Mutating a nanobody against target 55

A phenylalanine projects from a helix of the protein known here as target 55, and the starting nanobody gathers framework and binding-loop (CDR) side chains around its ring. Beside the helix, a strand offers a second phenylalanine and a stretch of backbone available for hydrogen bonding.

Target sequence: MGLVTNLEIRINSIQFVDDERVNVRFQGVDQEGQINLNGYVVATQMEYFQNAGMDPLKELVKQKIVERIEGTGVEEEGAAE

Starting nanobody: DVQLVESGGGLVHPGGSLRLSCAASGRTGGLGVMGWFRQAPGKDREFVAAIILSSDRTYYADSVQGRFTISRDNDKNSVYLQMNSLKPEDTAVYYCAAMEYDPRTGYYSQFNYWGRGTQVTVSS

Computed backbone of the complex, before any changes:
């Protein structure tokens, strides 16, 4: 089961964790308002800058949420905040 | 409350150089990142380069790495893009952009401030 493709993402803020990692904090609501997500995804600084801008960053965040739910990405244990 | 004004664009032959400038004015003390983006006709805006103002750490798109250099003027809140070895593919409107830093939270905004752009045209 994948995420609703019409999930509306609002980018709340950006946190540069270290020289490599960026937390992209967001709020997500589906079109019907039945699901409300809050949190952050982790990107590399290059991923962030290459997707900086309103629509590309929202798509990056959506993709990372799906990876977390499906477990298809690399899981990083003990990553510093 | 923050204005970004680009200058330095123009027409140049392939292999030539240009230096773009971006002057920030207004309430600039909260700026934390400045950068350059570009948009060619019919294409999406794309990242070019950025500098983290607290550390001077720089980032470049692969397509410009080694040819472009971003730098800044500590006293003027100005950012520069030195563009060398220009190619026709570099033809675009170049936009300066900035992110705010909120010291109360330790977080940055998105790139919320954008200039109106300066045209760079590379053609024989």
């Amino acid at each position: 089961m994948g995420l609703v493709t019409n999930l509306e993402i609002r980018i709340n803020s950006i946190q540069f964790v270290d020289d490599e990692r960026v937390n992209v904090r967001f709020q997500g609501v589906d079109q019907e308002g039945q699901i409300n997500l809050n949190g952050y995804v982790v990107a590399t600084q290059m991923e962030y800058f290459q997707n900086a801008g309103m629509d590309p960053l929202k798509e990056l965040v959506k993709q990372k949420i799906v990876e977390r739910i499906e477990g298809t990405g690399v899981e990083e244990e003990g990553a510093a905040e | 409350d923050v204005q970004l004004v680009e200058s330095g664009g123009g027409l140049v032959h392939p292999g030539g150089s240009l230096r773009l400038s971006c002057a920030a004015s207004g309430r600039t003390g909260g700026l934390g990142v400045m950068g350059w983006f570009r948009q060619a006709p019919g294409k999406d805006r794309e990242f070019v380069a950025a500098i983290i103002l607290s550390s001077d750490r720089t980032y470049y798109a692969d397509s410009v790495q080694g040819r472009f250099t971003i730098s800044r003027d500590n006293d003027k809140n100005s950012v520069y893009l030195q563009m060398n070895s220009l190619k026709p593919e570099d033809t675009a409107v170049y936009y300066c952009a900035a992110m705010e830093y909120d010291p109360r939270t330790g977080y940055y905004s998105q790139f919320n401030y954008w200039g109106r752009g300066t045209q760079v045209t590379v053609s024989s």

Residues are numbered sequentially along each chain, not by an antibody scheme. Every structure and effect described here is a model's prediction, untested by experiment.

The helical phenylalanine is target F49, met by binder F47, A50, Y59 and F111. The strand's is target F16, met by binder V33, I52, M99 and Y108. Each candidate adds mutations to the parent sequence, meaning the best design so far, and is judged against it.

If the binder takes on I52V, Y59D and S109D, its engagement with the target will likely be severely impaired. In the parent's CDR2, I52 rests on target F16, while Y59 lies against target F49 and hydrogen-bonds to Q45. S109 in CDR3 only grazes target I14. The candidate cannot be placed reliably, but exchanging an aromatic ring for a charge beside F49 is a plausible cost.

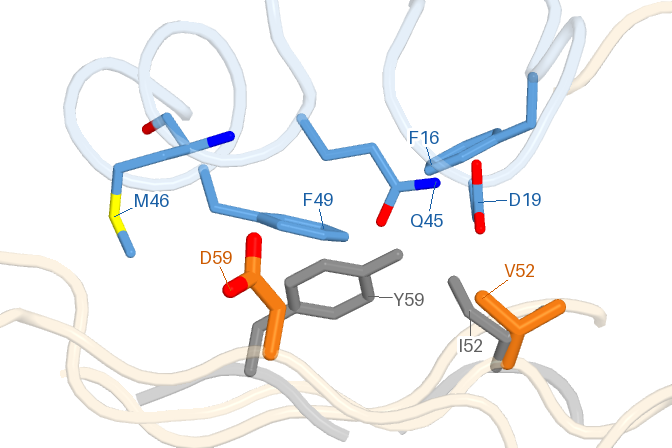
Y59D and I52V near target F16, Q45 and F49, with old side chains gray, new ones orange and target residues blue. Only one of the repeated predictions is pictured each time, with dashes for its possible hydrogen bonds; the description keeps to bonds found in a majority of the models.

Engineered into the parent sequence, G30S, Y107E and Q110E tighten predicted binding. In CDR3, Y107 lay against target S13, Q15 and R25; glutamate now hydrogen-bonds to S13 and forms a salt bridge with R25. Binder residue 110 leaves target I11 to settle against L57 and hydrogen-bond to Y48 and the G53 backbone. Residue 30 in CDR1 makes no lasting contact, so the new polar pairings probably explain the gain. All three mutations are carried forward.

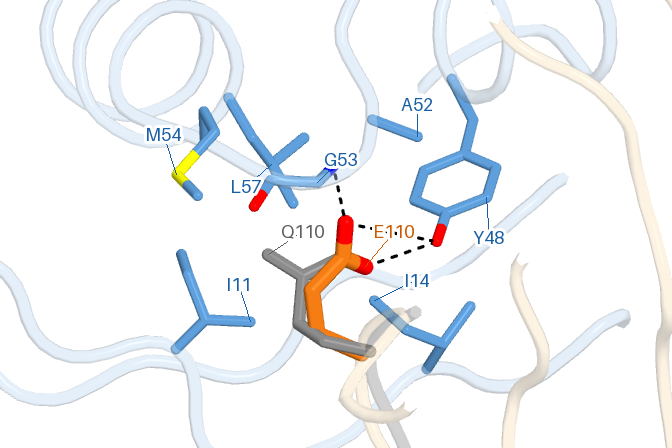
Q110E among target I11, Y48, G53 and L57.

If V33L, A50I and E110W go ahead, the parent sequence is expected to remain much the better binder. No dependable binding mode emerges. Binder V33 in CDR1 and A50 in CDR2 touch target F16 and F49 respectively, and both grow, while tryptophan cannot accept hydrogen bonds as E110 does.

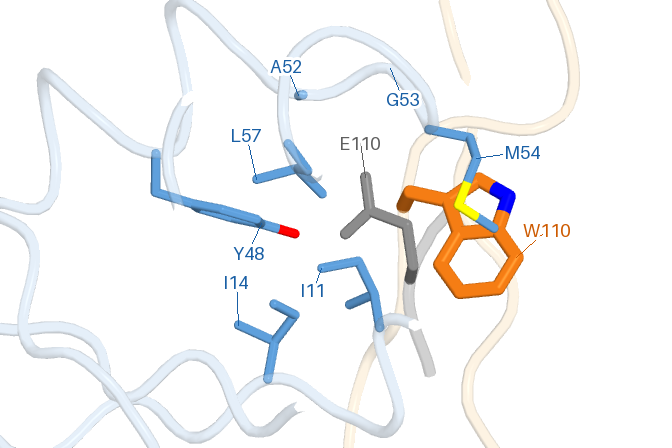
E110W beside target I11, Y48 and G53.

Due to A50G, R57P and F111L, the modelled interaction is badly undermined, and its geometry becomes uncertain. Binder A50 and F111 both touch target F49, and both shrink. Proline also removes the charge that pairs binder R57 with target D19, and may distort CDR2.

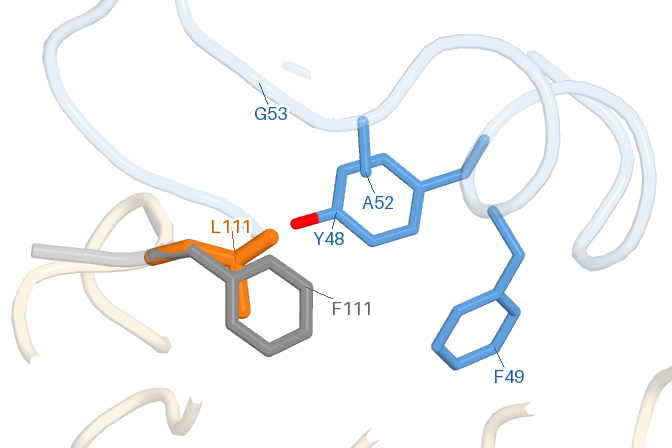
F111L near target Y48, F49 and A52.

Against the parent sequence, the I52L, Y59F and M99L variant loses heavily on predicted affinity. Binder L52 still meets target F16, but F59 lacks the hydroxyl that bonded to target Q45. In CDR3, M99 spanned target I14, F16 and Y48, whereas the shorter, branched leucine reaches only Y48. Even conservative mutations can together thin an interface.

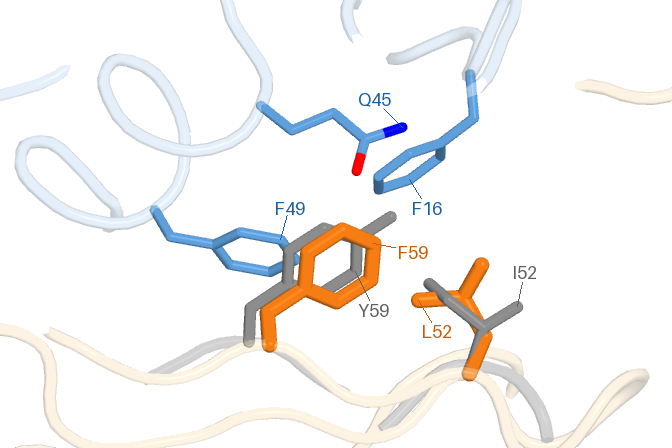
Y59F and I52L with target F16, Q45 and F49.

If the binder takes on I52F, R57K and Y108T, its engagement will likely be greatly weakened. Binder F52 reaches beyond target F16 to Q45 and F49, K57 trades the salt bridge with target D19 for a bond to its backbone, and T108 keeps the backbone pairing with target I14. However, binder V33 and M99 lose target F16 and I14 respectively, and E107 loses its bond to target S13. The larger ring may be displacing its neighbors.

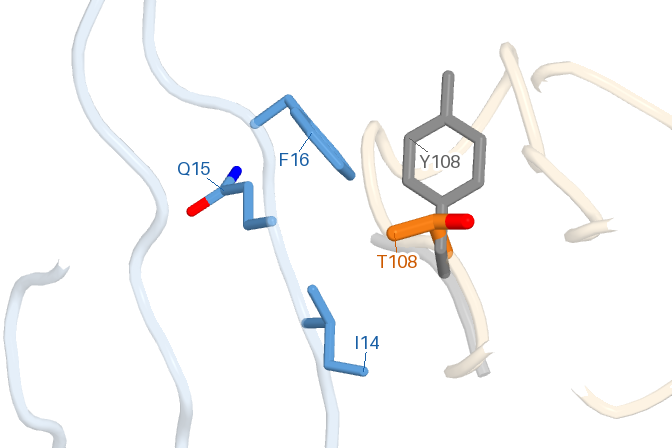
Y108T alongside target I14, Q15 and F16.

Built into the parent sequence, I52L, E110K and F111L sharply loosen predicted binding, leaving no trustworthy structure. Lysine puts a positive hydrogen-bond donor where binder E110 engaged target Y48 and G53, a likely mismatch. The changes against target F16 and F49 may also contribute.

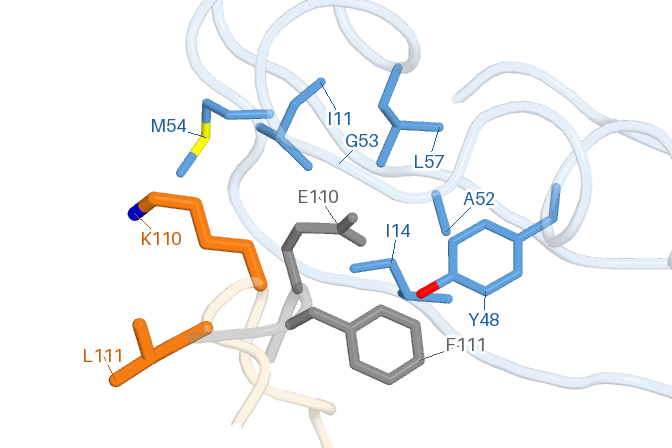
E110K and F111L near target Y48, A52 and G53.

If E107M, S109L and F111D go ahead, the parent sequence is predicted to bind far better. The candidate finds no clear placement. Methionine cannot reproduce the salt bridge from binder E107 to target R25, and aspartate brings a charge to where F111 covered the nonpolar target residues F49 and A52, which is probably costly.

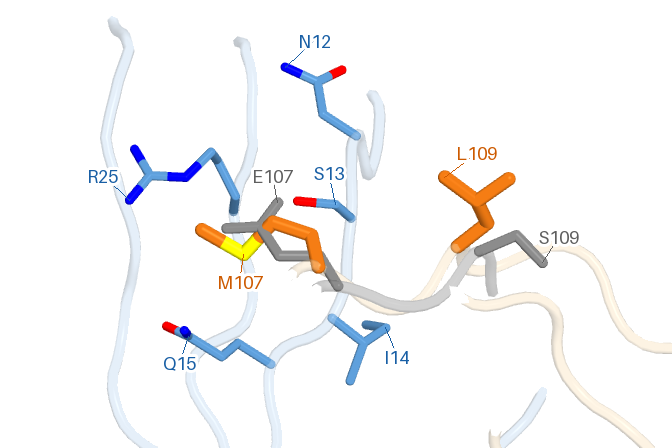
E107M and S109L by target S13, I14, Q15 and R25.

With G106S, Y108F and F111M, the modelled interaction is essentially undisturbed. Binder F108 keeps the backbone bond to target I14 and the packing against I14 and F16, suggesting that the tyrosine hydroxyl is dispensable. M111 still covers target F49 and A52, and S106 gives up only a glancing touch on target Q15. Without a gain, the parent sequence stays.

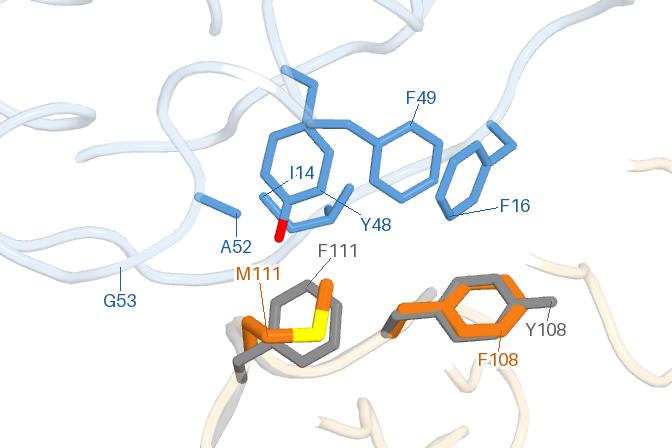
F111M and Y108F with target I14, F16, F49 and A52.

Against the parent sequence, the A50D, Y108I and E110Y variant falls far behind on computed affinity. Its position is unresolved, so the old contacts are the only guide. A charge arrives beside target F49, the ring against target I14 and F16 disappears, and so does the carboxylate bonded to target Y48.

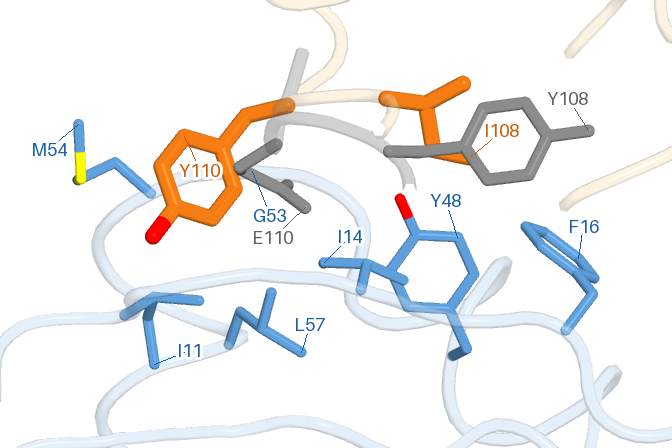
E110Y and Y108I near target I14, F16, Y48 and G53.

If the binder takes on Y59D, E107D and Y108R, its engagement will likely be much poorer. There is no reliable complex to inspect. Binder Y59 and Y108 cover target F49 and F16 respectively, and charged side chains are probably poor partners for those rings. The shorter acid at binder 107 may also struggle to reach target R25.

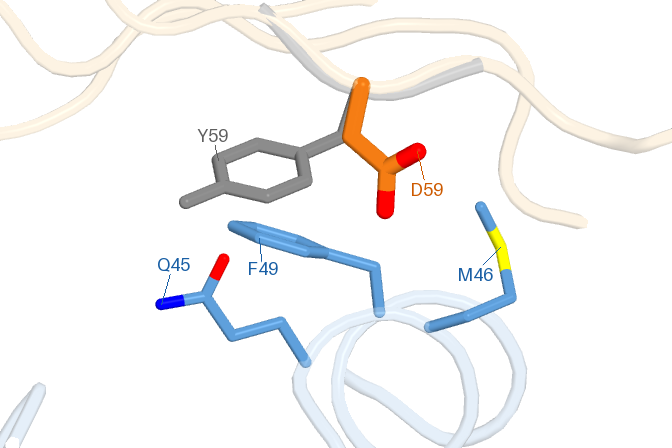
Y59D near target Q45, M46 and F49, with the candidate laid onto the parent's pose.

Engineered into the parent sequence, A50V, Y59M and E110W greatly loosen modelled binding. Binder V50 and M59 still touch target F49, though the hydrogen bond to target Q45 goes. W110 spreads over target I11, I14, M54 and L57 but forfeits the bonds to Y48 and G53, while binder V33 and M99 both leave target F16. The added hydrophobic contact apparently cannot repay these losses.

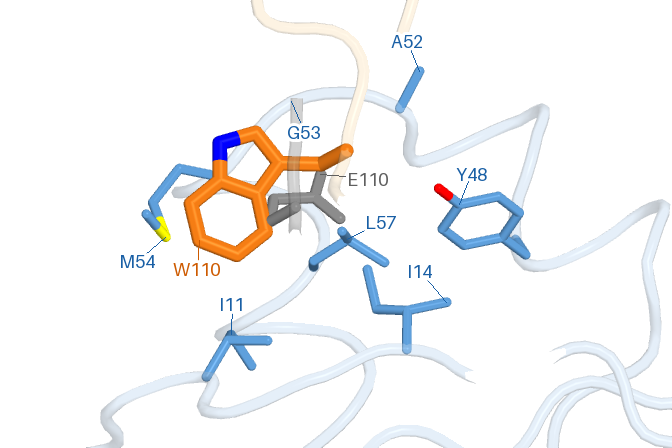
E110W among target I11, I14, M54 and L57.

If V33I, R57K and S109T go ahead, the parent sequence is expected to be outperformed as a binder. I33 keeps the contact with target F16 using a slightly larger side chain. K57 exchanges the salt bridge to target D19 for a hydrogen bond to Q45, T109 has no stable contact, and binder M99 slips off F16. A snugger fit at 33 is possible, but the contacts do not clearly explain the gain. This candidate becomes the parent sequence.

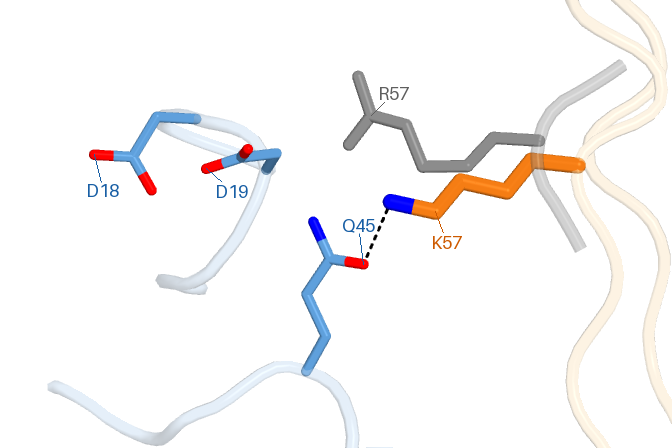
R57K with target D18, D19 and Q45.

With I33L, Y59M and E107L, the predicted interaction is about as strong as before, and the parent sequence is retained. Binder L33 touches target F49 as well as F16. M59 stays against target Q45 and F49, and L107 against S13, Q15 and R25, although their hydrogen bonds and the salt bridge vanish. Packing may be compensating for the polar links.

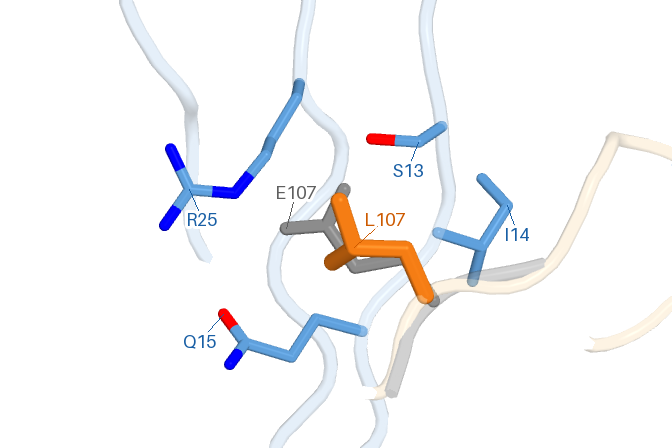
E107L beside target S13, Q15 and R25.

Against the parent sequence, the K57S, Y108R and E110R variant loses by a wide margin on predicted affinity. Binder S57 and R108 hold no steady contacts, so the backbone pairing with target I14 is gone. R110 abandons target Y48 and G53 for A52 and a salt bridge with D55. The whole nanobody shifts, and its new contacts seem a poor exchange for the original CDR3 arrangement.

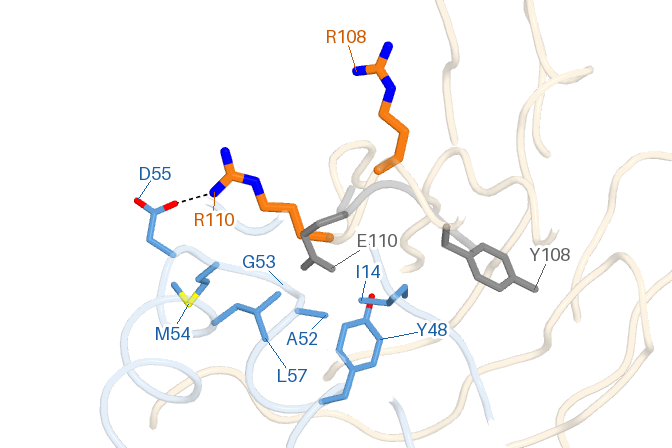
E110R and Y108R near target I14, Y48, A52 and D55.

If the binder takes on I33L, E107D and Y108W, its engagement will likely be strongly impaired. L33 and W108 still meet target F16, and the backbone bond to target I14 survives. D107 holds target S13 but no longer reaches Q15 or R25. That is the visible loss, though the bulk of tryptophan could also matter.

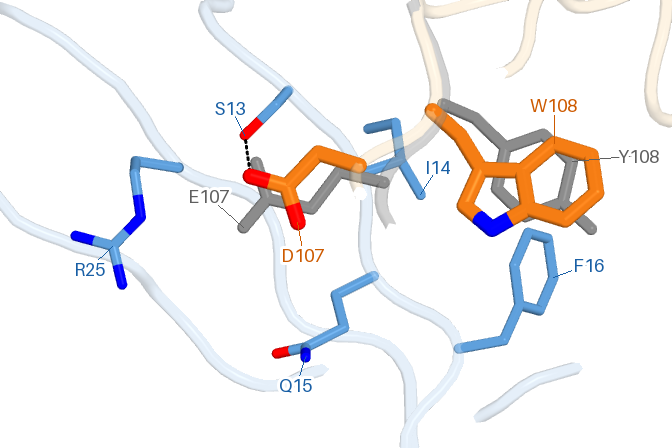
E107D and Y108W along target S13, I14, Q15, F16 and R25.

Introduced into the parent sequence, Y59H, G106T and E110M loosen computed binding drastically. Binder H59 preserves the contacts with target Q45 and F49, and T106 gains a hydrogen bond to target Q15 as E107 leaves that residue. M110 lies against target I11, M54 and L57 without bonding to Y48 or G53, which again suggests that those bonds matter.

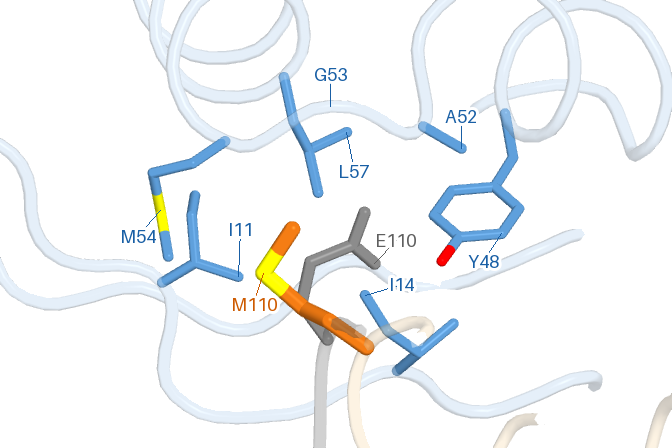
E110M among target I11, Y48, M54 and L57.

If G29S, I52N and E110D go ahead, the parent sequence is predicted to be overtaken as a binder. D110 retains the hydrogen bonds to target Y48 and the G53 backbone with a shorter, less flexible side chain, which may cost less to hold in place. Binder I52 had only been brushing target F16; N52 makes no steady contact, and M99 returns to that ring. S29 in CDR1 has no lasting contact either. The gain cannot be assigned to one mutation, and all three are kept.

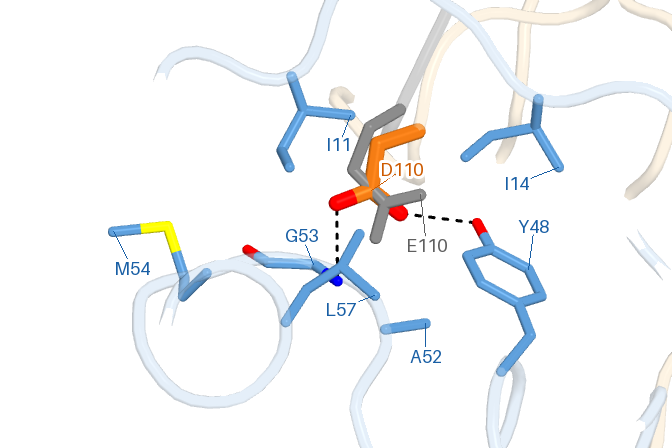
E110D with target Y48, G53 and L57.

This last candidate is the best overall, with a confidently modelled interface and far better predicted binding than the start. It carries G29S, G30S, V33I, I52N, R57K, Y107E, S109T and Q110D.

Final sequence: DVQLVESGGGLVHPGGSLRLSCAASGRTSSLGIMGWFRQAPGKDREFVAAINLSSDKTYYADSVQGRFTISRDNDKNSVYLQMNSLKPEDTAVYYCAAMEYDPRTGEYTDFNYWGRGTQVTVSS

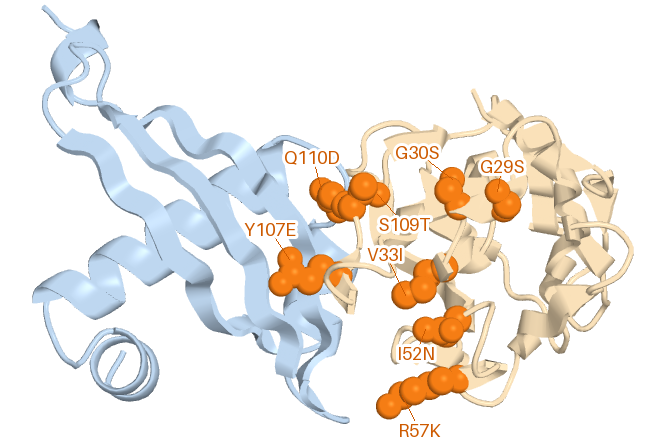
The final complex, with the target pale blue, the binder pale orange and side chains that differ from the start as orange spheres.

The predictions favor a binder that covers both target phenylalanines with nonpolar surface: binder I33, M99 and Y108 around F16, and binder F47, A50, Y59 and F111 around F49. Binder 108 also pairs its backbone with target I14 and does best as tyrosine or phenylalanine. Leucine at 33 and methionine at 59 or 111 can be accommodated in suitable combinations.

The clearest polar preference is an acid at binder 110, bonded to target Y48 and the G53 backbone. Binder 107 appears to suit a side chain that reaches both target S13 and Q15, as glutamate and leucine do; its salt bridge to R25 is absent from the final model and seems optional. Binder K57 varies its partner, pairing with target D19 in the final complex.

Because mutations always come in groups, the warnings are inferences. The predictions disfavor charges at binder 50, 59, 108 and 111, leucine at 111, aspartate at 107, and every tested replacement of A50. Above all, they favor keeping the carboxylate at 110 over any aromatic, hydrophobic or positive side chain tried there.